# A helical minibinder against a DUF6036 domain-containing protein

The surface that this binder covers is assembled from short stretches of helix, strand and loop, with nonpolar side chains lying among charged ones. It belongs to a DUF6036 domain-containing protein from the bacterial candidate phyla, and the sequence used may be a single domain of that protein.

Target sequence: MPQKDSKDLLMEVVGILSDLRIPYLITGGMAVLVWGRPRFTADIDVVVEMKFSDIDKLIYALKDLSTAGYIDKDMMVDALNNFSEFNFIDGNTGIKVDFWVLNEDEFDVSRLKRRVKKKVFNKQVYFSSPEDLILSKLTWFMKSQSSRHIEDIESIFKISGENLDLKYLEEWARKMGSWDLLNRYL

Starting binder, 63 residues: DNKVEQQMYELMLDIVRDLKEEAKKKNDKNDNESNKKRIKALDKMEEFLEKFLEELEKEEDEQ

Predicted complex (target, then binder):
């Protein structure tokens, strides 16, 4: 008999974020499941709008979820100071959750506001919009040169392209200096 | 690690199934090409994930 009452790591994490009133959105490979072509993803990527006062609360909640889990307070402090990332590794599953600290610039404010609700396991879960997923992957490609970001962008155009706000994409890509790159895939 | 990978695929499969159910309900209310395209993409993802999980289970059962 399958264990239907087993908790999923994603739902536990977003539940914690909701309980702590930490605004979030799912991005990365999990968001590609929503908007693009299926491919394996090794991590759960979550963008979070965090305050320093959230750090101890989140640590406590994640350790309660996963007693043997890994979370490093010094990395969290550094991530908030630099608008970068910190990791949680669930001791039960071994799955890594990457928390990306939102920089309250114009794009990050816009993408948080534009997040899309999806019903997953009878709960509302926030995902990146497809346009903001494309824009963030353009930024990451410009930094890392990883072809995976381009492959994801191409798949989002192929699967969701008819519903994309192309004017919004052009406007932001020009602001970010990535329009010439994006235009190659239109 | 096969166990971490299997857990991740299982999570992804469960999410895809929920997204597909939502898309089907939306299409039942407003049948259009966009909804059909979405359902088809999710069907493909579900099929790939199911097949891959079957392959991982076979590898674990090998002696």
């Amino acid at each position: 008999m399958p264990q239907k009452d087993s908790k999923d790591l994603l739902m536990e994490v977003v539940g914690i974020l909701s309980d702590l009133r930490i605004p979030y959105l799912i991005t990365g490979g999990m968001a590609v499941l929503v908007w693009g072509r299926p491919r394996f993803t090794a991590d759960i990527d979550v963008v979070v709008e965090m305050k320093f006062s959230d750090i101890d609360k989140l640590i406590y909640a994640l350790k309660d979820l996963s007693t043997a889990g890994y979370i490093d307070k010094d990395m969290m402090v550094d991530a908030l100071n630099n608008f970068s990332e910190f990791n949680f590794i669930d001791g039960n599953t071994g799955i890594k959750v990457d928390f990306w600290v939102l920089n309250e610039d114009e794009f990050d404010v816009s993408r948080l506001k534009r997040r899309v609700k999806k019903k997953v396991f009878n709960k509302q879960v926030y995902f990146s919009s497809p346009e903001d997923l494309i824009l963030s992957k353009l930024t990451w490609f410009m930094k890392s040169q990883s072809s995976r970001h381009i492959e994801d962008i191409e798949s989002i155009f192929k699967i969701s392209g008819e519903n994309l706000d192309l004017k919004y994409l052009e406007e932001w890509a020009r602001k970010m200096g990535s329009w010439d790159l994006l235009n190659r895939y239109l | 690690d096969n166990k971490v990978e299997q857990q991740m695929y299982e999570l992804m499969l469960d999410i895809v199934r929920d997204l597909k159910e939502e898309a089907k309900k939306k299409n039942d209310k407003n049948d259009n090409e966009s909804n059909k395209k979405r359902i088809k993409a999710l069907d493909k993802m579900e099929e790939f994930l199911e097949k891959f999980l079957e392959e991982l289970e076979k590898e674990e059962d090998e002696q």

The binder's first helix runs past the target's G94, F40, M30, L33 and F121. Its second helix lies near the target's V34, P38, I159 and E162. Every change below is made in the binder, and each variant is built on and compared with the running best. All structures and binding effects are computed, and would need experiments to confirm them.

## L19->P/L42->V/M45->L

In the first helix, L19 rests against target V34 and K118. In the second, L42 grazes target L33, while M45 contacts target L33 and P38.

The predicted effect of this variant is to reduce binding sharply. No reliable bound arrangement emerges. Proline lacks the backbone NH that a helix needs, making it the likeliest cause, but the three changes are not separated. The starting design stays.

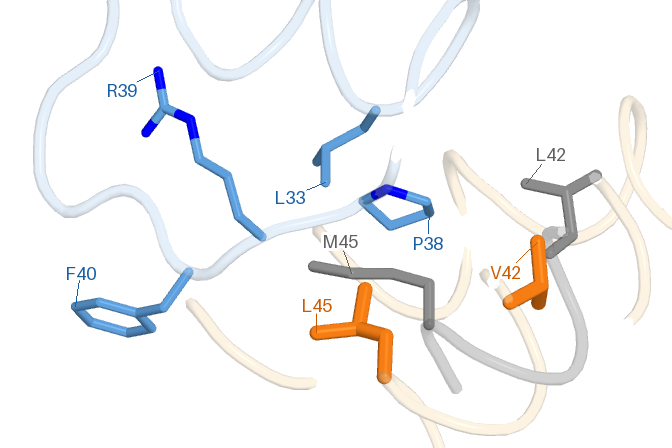
M45->L and L42->V near target L33, P38, R39 and F40, with old side chains gray, new ones orange and target residues blue. Dashes in these pictures mark polar contacts in a single prediction; the text goes by what most predictions agree on, which may be fewer bonds.

## D18->E/K37->R/A41->L

D18 lies against target V120 and F121 and hydrogen-bonds to the F121 backbone. K37 forms a salt bridge with target E162, and A41 touches target I159.

This variant versus the running best: weaker predicted binding, so it is set aside. R37 keeps the salt bridge and L41 still meets I159, but E18 loses both V120 and the backbone bond. Binder S34 also loses a hydrogen bond to target N163. Glutamate may be too long for its site, though any of the three larger side chains could contribute.

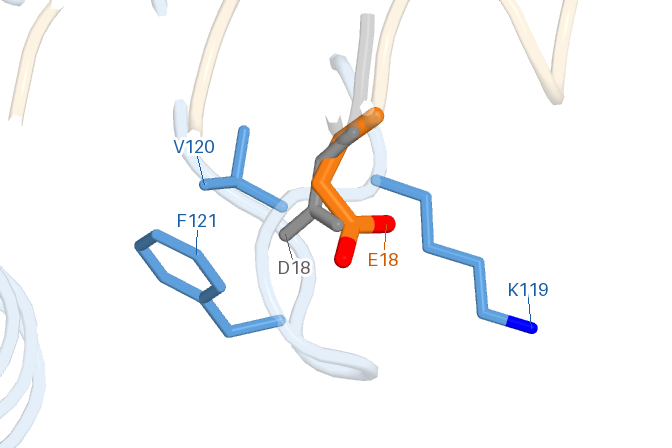
D18->E beside target K119, V120 and F121.

## M8->I

M8 reaches among target M30, F40, T41, A42, D43 and I95.

On this prediction, M8->I would make binding weaker, and methionine stays. Isoleucine retains M30, A42 and I95 but gives up F40, T41 and D43. A long, flexible side chain probably follows this hollow better than a shorter one that branches next to the backbone.

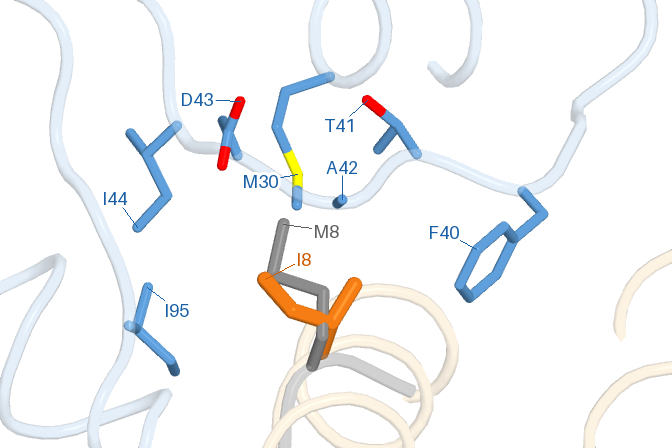
M8->I among target M30, F40, T41, A42, D43, I44 and I95.

## R38->K

Binder R38 leans on target V34 and hydrogen-bonds to its backbone.

Once R38->K is introduced, the modelled interaction persists essentially unaltered, and arginine is kept. Lysine bonds to the backbone of target L33, V34 and G36 and touches I159, while the bond from binder S34 to target N163 disappears. Gains and losses may cancel: extra hydrogen bonds need not make a better design.

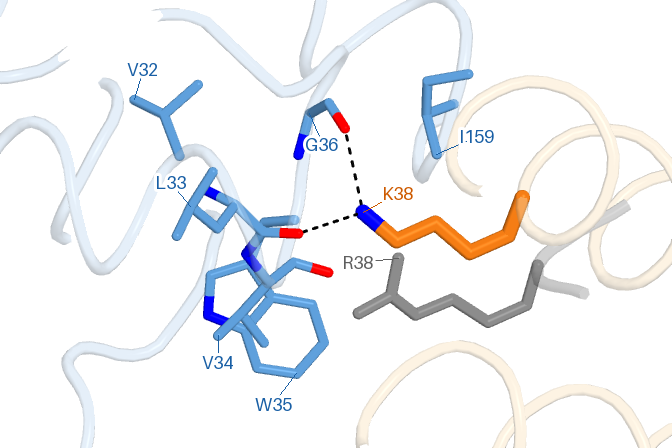
R38->K near target V32, L33, V34, W35, G36 and I159.

## M45->K

M45 makes nonpolar contact with target L33 and P38, where a target helix gives way to a loop.

Here M45->K raises predicted binding by a large margin, and the variant becomes the running best. Lysine still lies against P38 and now hydrogen-bonds to the backbone of target L33 and V34. Carbonyl oxygens at the end of a helix lack their usual partners, so a positive amine probably caps them while the lysine's carbon chain preserves the packing.

The wider interface shifts too. Binder F48 gains target P38, binder M8 and M12 leave target F40, and binder R38 comes near the like-charged target K118.

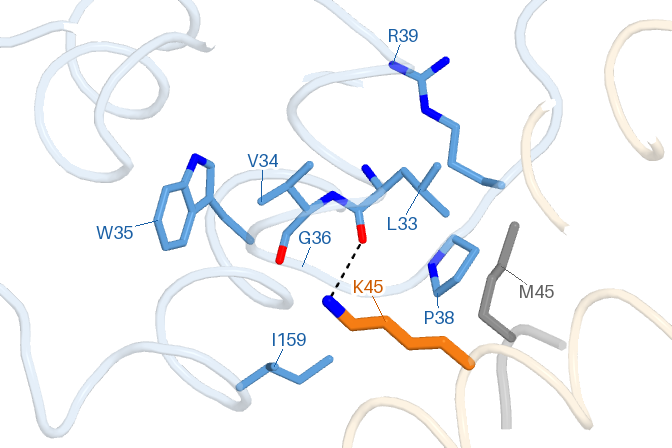
M45->K beside target L33, V34, W35, G36, P38, R39 and I159.

## L11->H

L11 sits amid target S6, K7, L10, M30 and F121.

What this change does to computed binding is reduce it severely, leaving no dependable placement on the target. Leucine stays. Histidine's flat, polar ring is probably a poor fit for a largely nonpolar site, where its nitrogens would give up water with little in return.

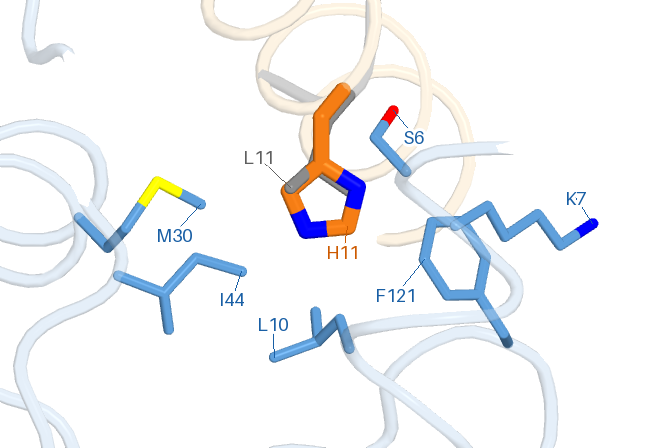
L11->H laid onto the earlier design's pose, with target S6, K7, L10, M30, I44 and F121.

## K3->R

K3, near the start of the first helix, has no lasting contact with the target.

K3->R versus the running best: equivalent in the prediction, so it is not adopted. Arginine finds no steady partner either, as might be expected when one positive side chain replaces another outside the interface.

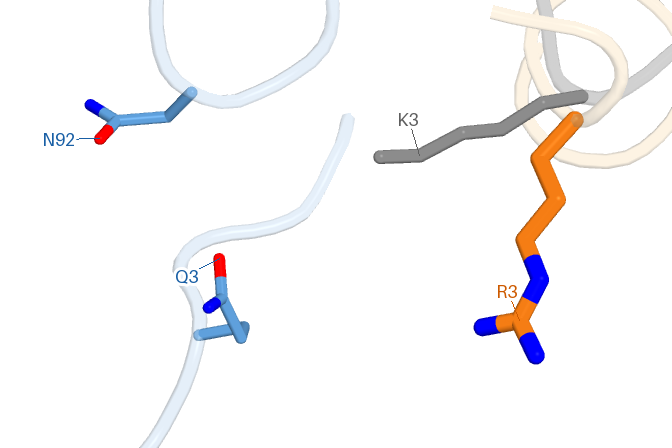
K3->R with target Q3 and N92.

## K40->R

Binder K40 is in the second helix and makes no consistent contact with the target.

On this prediction, K40->R would make binding no different. Arginine also stays clear of the target, presumably facing solvent, and lysine is retained.

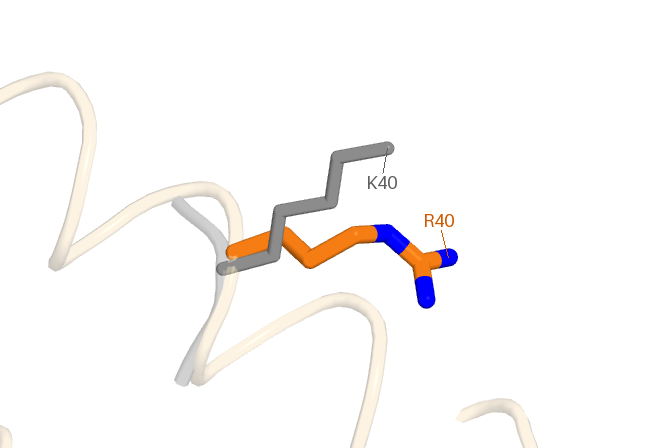
K40->R, with no target residue close enough to be drawn.

## Q7->Y/K37->V/K45->L

Q7 hydrogen-bonds with target S6 and rests on T93. K37 pairs with target E162, and K45 bonds to the target's L33 and V34 backbone while touching P38.

Once these changes are introduced, the predicted interaction weakens greatly, and the variant is dropped. Y7 keeps only T93, V37 just brushes target I159, and L45 lies against target R37 and P38. The hydrogen bonds and the salt bridge at these positions are gone, and new nonpolar contacts apparently fail to compensate. Losing the lysine's cap plausibly matters, although its share cannot be isolated here.

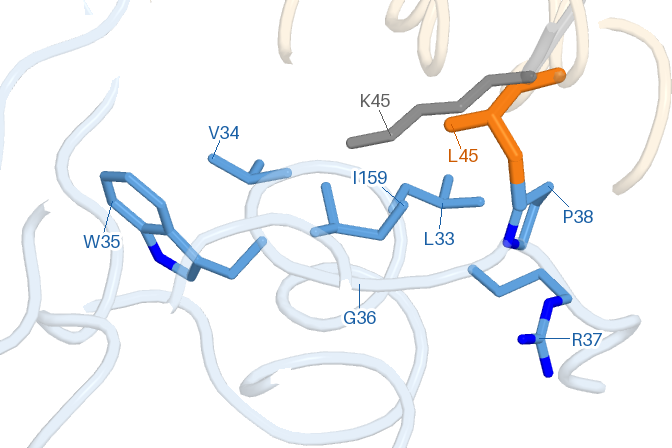
K45->L near target L33, V34, W35, G36, R37, P38 and I159.

## D14->V

D14 lies against target F121.

Here D14->V keeps computed binding about steady, and aspartate remains. Valine only skims target K7. Binder L11, I15 and D18 also lose contact with F121, while binder E22 gains a salt bridge to target K119. That gain may offset the losses, but the contacts do not settle the question.

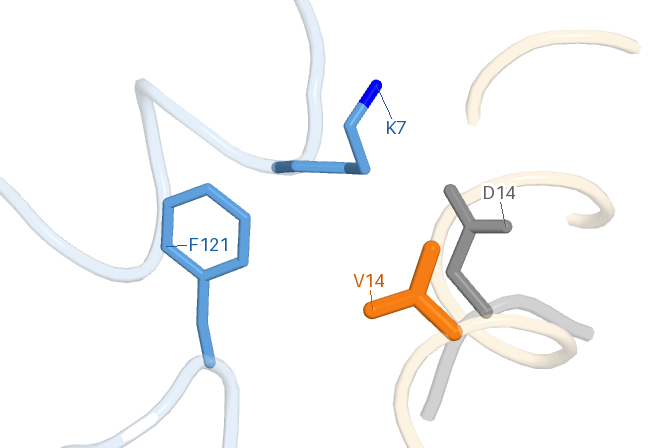
D14->V beside target K7 and F121.

## F48->Y

F48, in the second helix, rests on target P38.

What F48->Y does to predicted binding is essentially nothing, so it is not carried forward. Tyrosine keeps P38 and also reaches target R37. Either aromatic ring can presumably cover the proline, with little to gain from the hydroxyl.

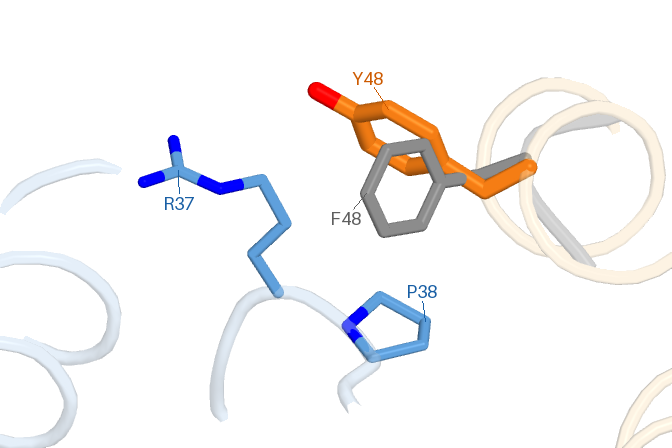
F48->Y beside target R37 and P38.

## M8->P

In the running best, M8 contacts target T41, A42 and I95.

M8->P versus the running best: far weaker in the model, with no trustworthy complex. Methionine stays. Proline has even less reach than isoleucine, and it probably also distorts the first helix where it meets the target.

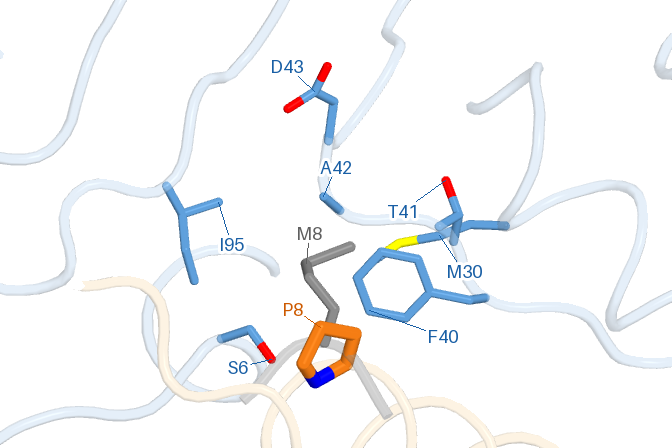
M8->P among target S6, M30, F40, T41, A42, D43 and I95.

## L11->V/M12->I/D14->W

L11 occupies its site beside target L10 and M30, M12 touches target M30 and L33, and D14 contacts target F121.

On this prediction, the three changes would make binding much weaker, and they are discarded. The binder finds no convincing position. Valine and isoleucine have less reach and favor helices less than the residues they replace, while tryptophan adds considerable bulk. Any of these could be responsible.

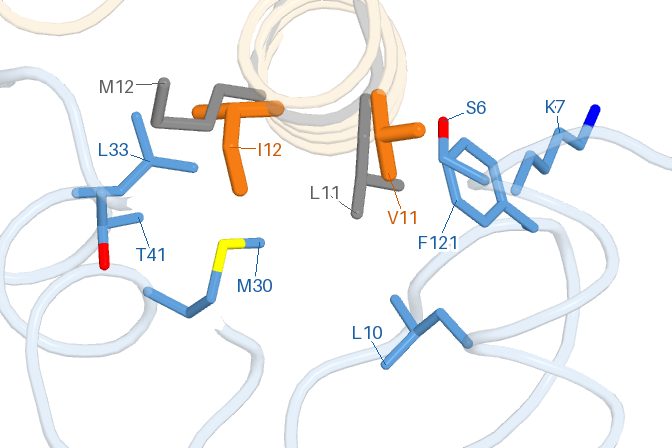
L11->V and M12->I laid onto the earlier design's pose, with target S6, K7, L10, M30, L33, T41 and F121.

## K3->R/V4->I/D18->S

K3 has no steady partner, and V4 touches target G94. D18 contacts target V120 and F121 and bonds to the F121 backbone.

Once these changes are introduced, the modelled interaction strengthens, and all three enter the running best. R3 remains unengaged, and I4 lightly touches target A42, T93, G94 and I95. S18 preserves the aspartate's contacts, backbone bond included. Elsewhere, binder Q7 gains target I95, and binder R38 is no longer close to target K118.

K3->R alone was neutral, which points toward the other two changes without distinguishing them. Serine may supply the same bond without placing a charge against nonpolar residues, or isoleucine may seat the helix better.

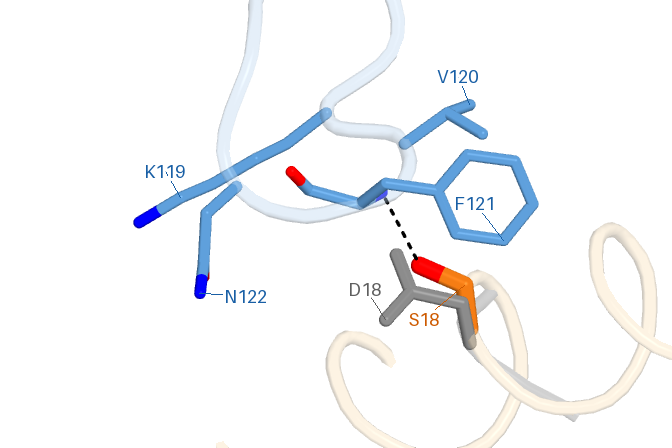
D18->S beside target K119, V120, F121 and N122.

## D14->L

D14 still rests against target F121.

Here D14->L leaves predicted binding about level, and it is not adopted. Leucine keeps F121 and adds target K7. Together with the valine result, this suggests a tolerant position where extra nonpolar surface earns little.

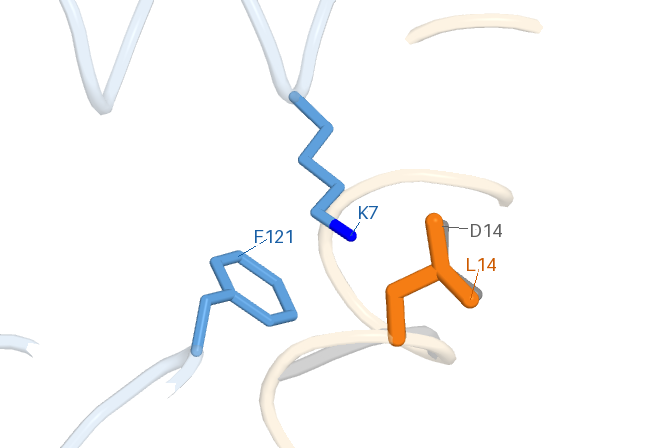
D14->L beside target K7 and F121.

## F48->Y

F48 continues to cover target P38, now in a binder carrying R3, I4 and S18.

The computed effect on binding is again negligible, and phenylalanine stays. Tyrosine contacts only P38, and binder S18 loses target V120. The hydroxyl appears dispensable in both backgrounds.

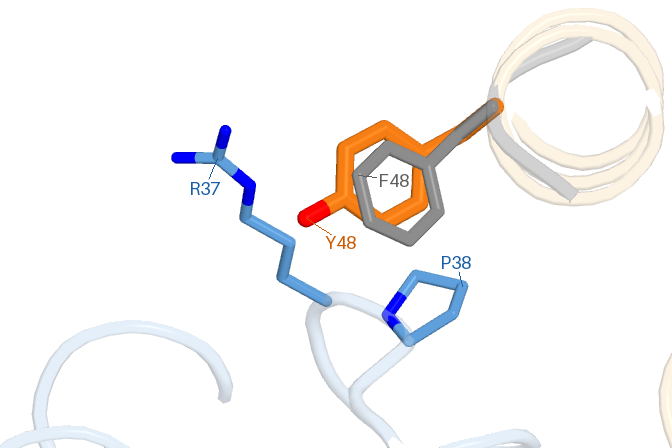
F48->Y with target R37 and P38.

## Y9->W/L11->H/M12->P

Y9 lies against target F40. L11 contacts target S6, K7, L10, M30 and F121, and M12 meets target M30 and L33.

This variant versus the running best: much weaker predicted binding, with no credible docking, so it is rejected. L11->H was already severely damaging alone, and proline probably disrupts the helix as well. The effect of tryptophan cannot be read from this combination.

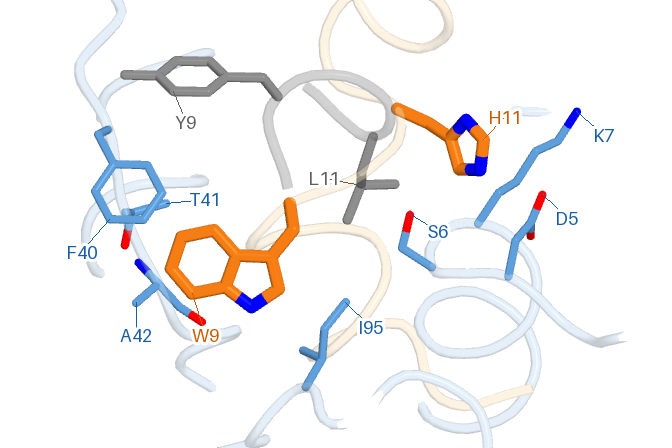
L11->H and Y9->W laid onto the earlier design's pose, with target D5, S6, K7, F40, T41, A42 and I95.

## The resulting design

The best design overall carries K3->R/V4->I/D18->S/M45->K. It is predicted to bind far better than the starting design, and its interface is modelled with confidence.

Final binder: DNRIEQQMYELMLDIVRSLKEEAKKKNDKNDNESNKKRIKALDKKEEFLEKFLEELEKEEDEQ

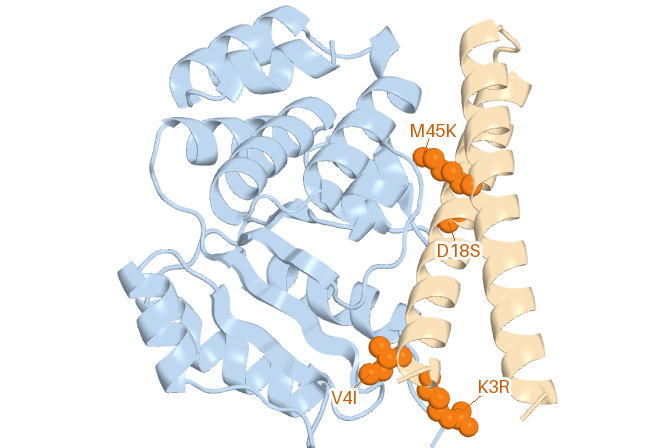
The whole final complex, with the target pale blue, the binder pale orange and side chains that differ from the start as orange spheres.

## What this target wants from a binder

The predictions favor an unbroken first helix with a nonpolar face. Binder position 8 suits a long, flexible methionine reaching toward target T41, A42 and I95, and position 11 suits leucine beside target L10 and M30. Binder M12, I15 and V16 continue that face over target L33. At position 18, a short polar side chain that bonds to the target's F121 backbone appears suitable, with serine present in the best design.

On the second helix, the clearest predicted preference is for lysine at position 45, bonding to the backbone of target L33 and V34. Either phenylalanine or tyrosine at 48 covers target P38. A positive residue at 37 pairs with target E162, though its value is never tested alone. Binder positions 3, 38 and 40 accept lysine or arginine, and 14 accepts aspartate, valine or leucine.

The predictions argue against proline within the first helix, isoleucine at 8, histidine at 11, and trading the polar contacts at 7, 37 and 45 together for nonpolar packing.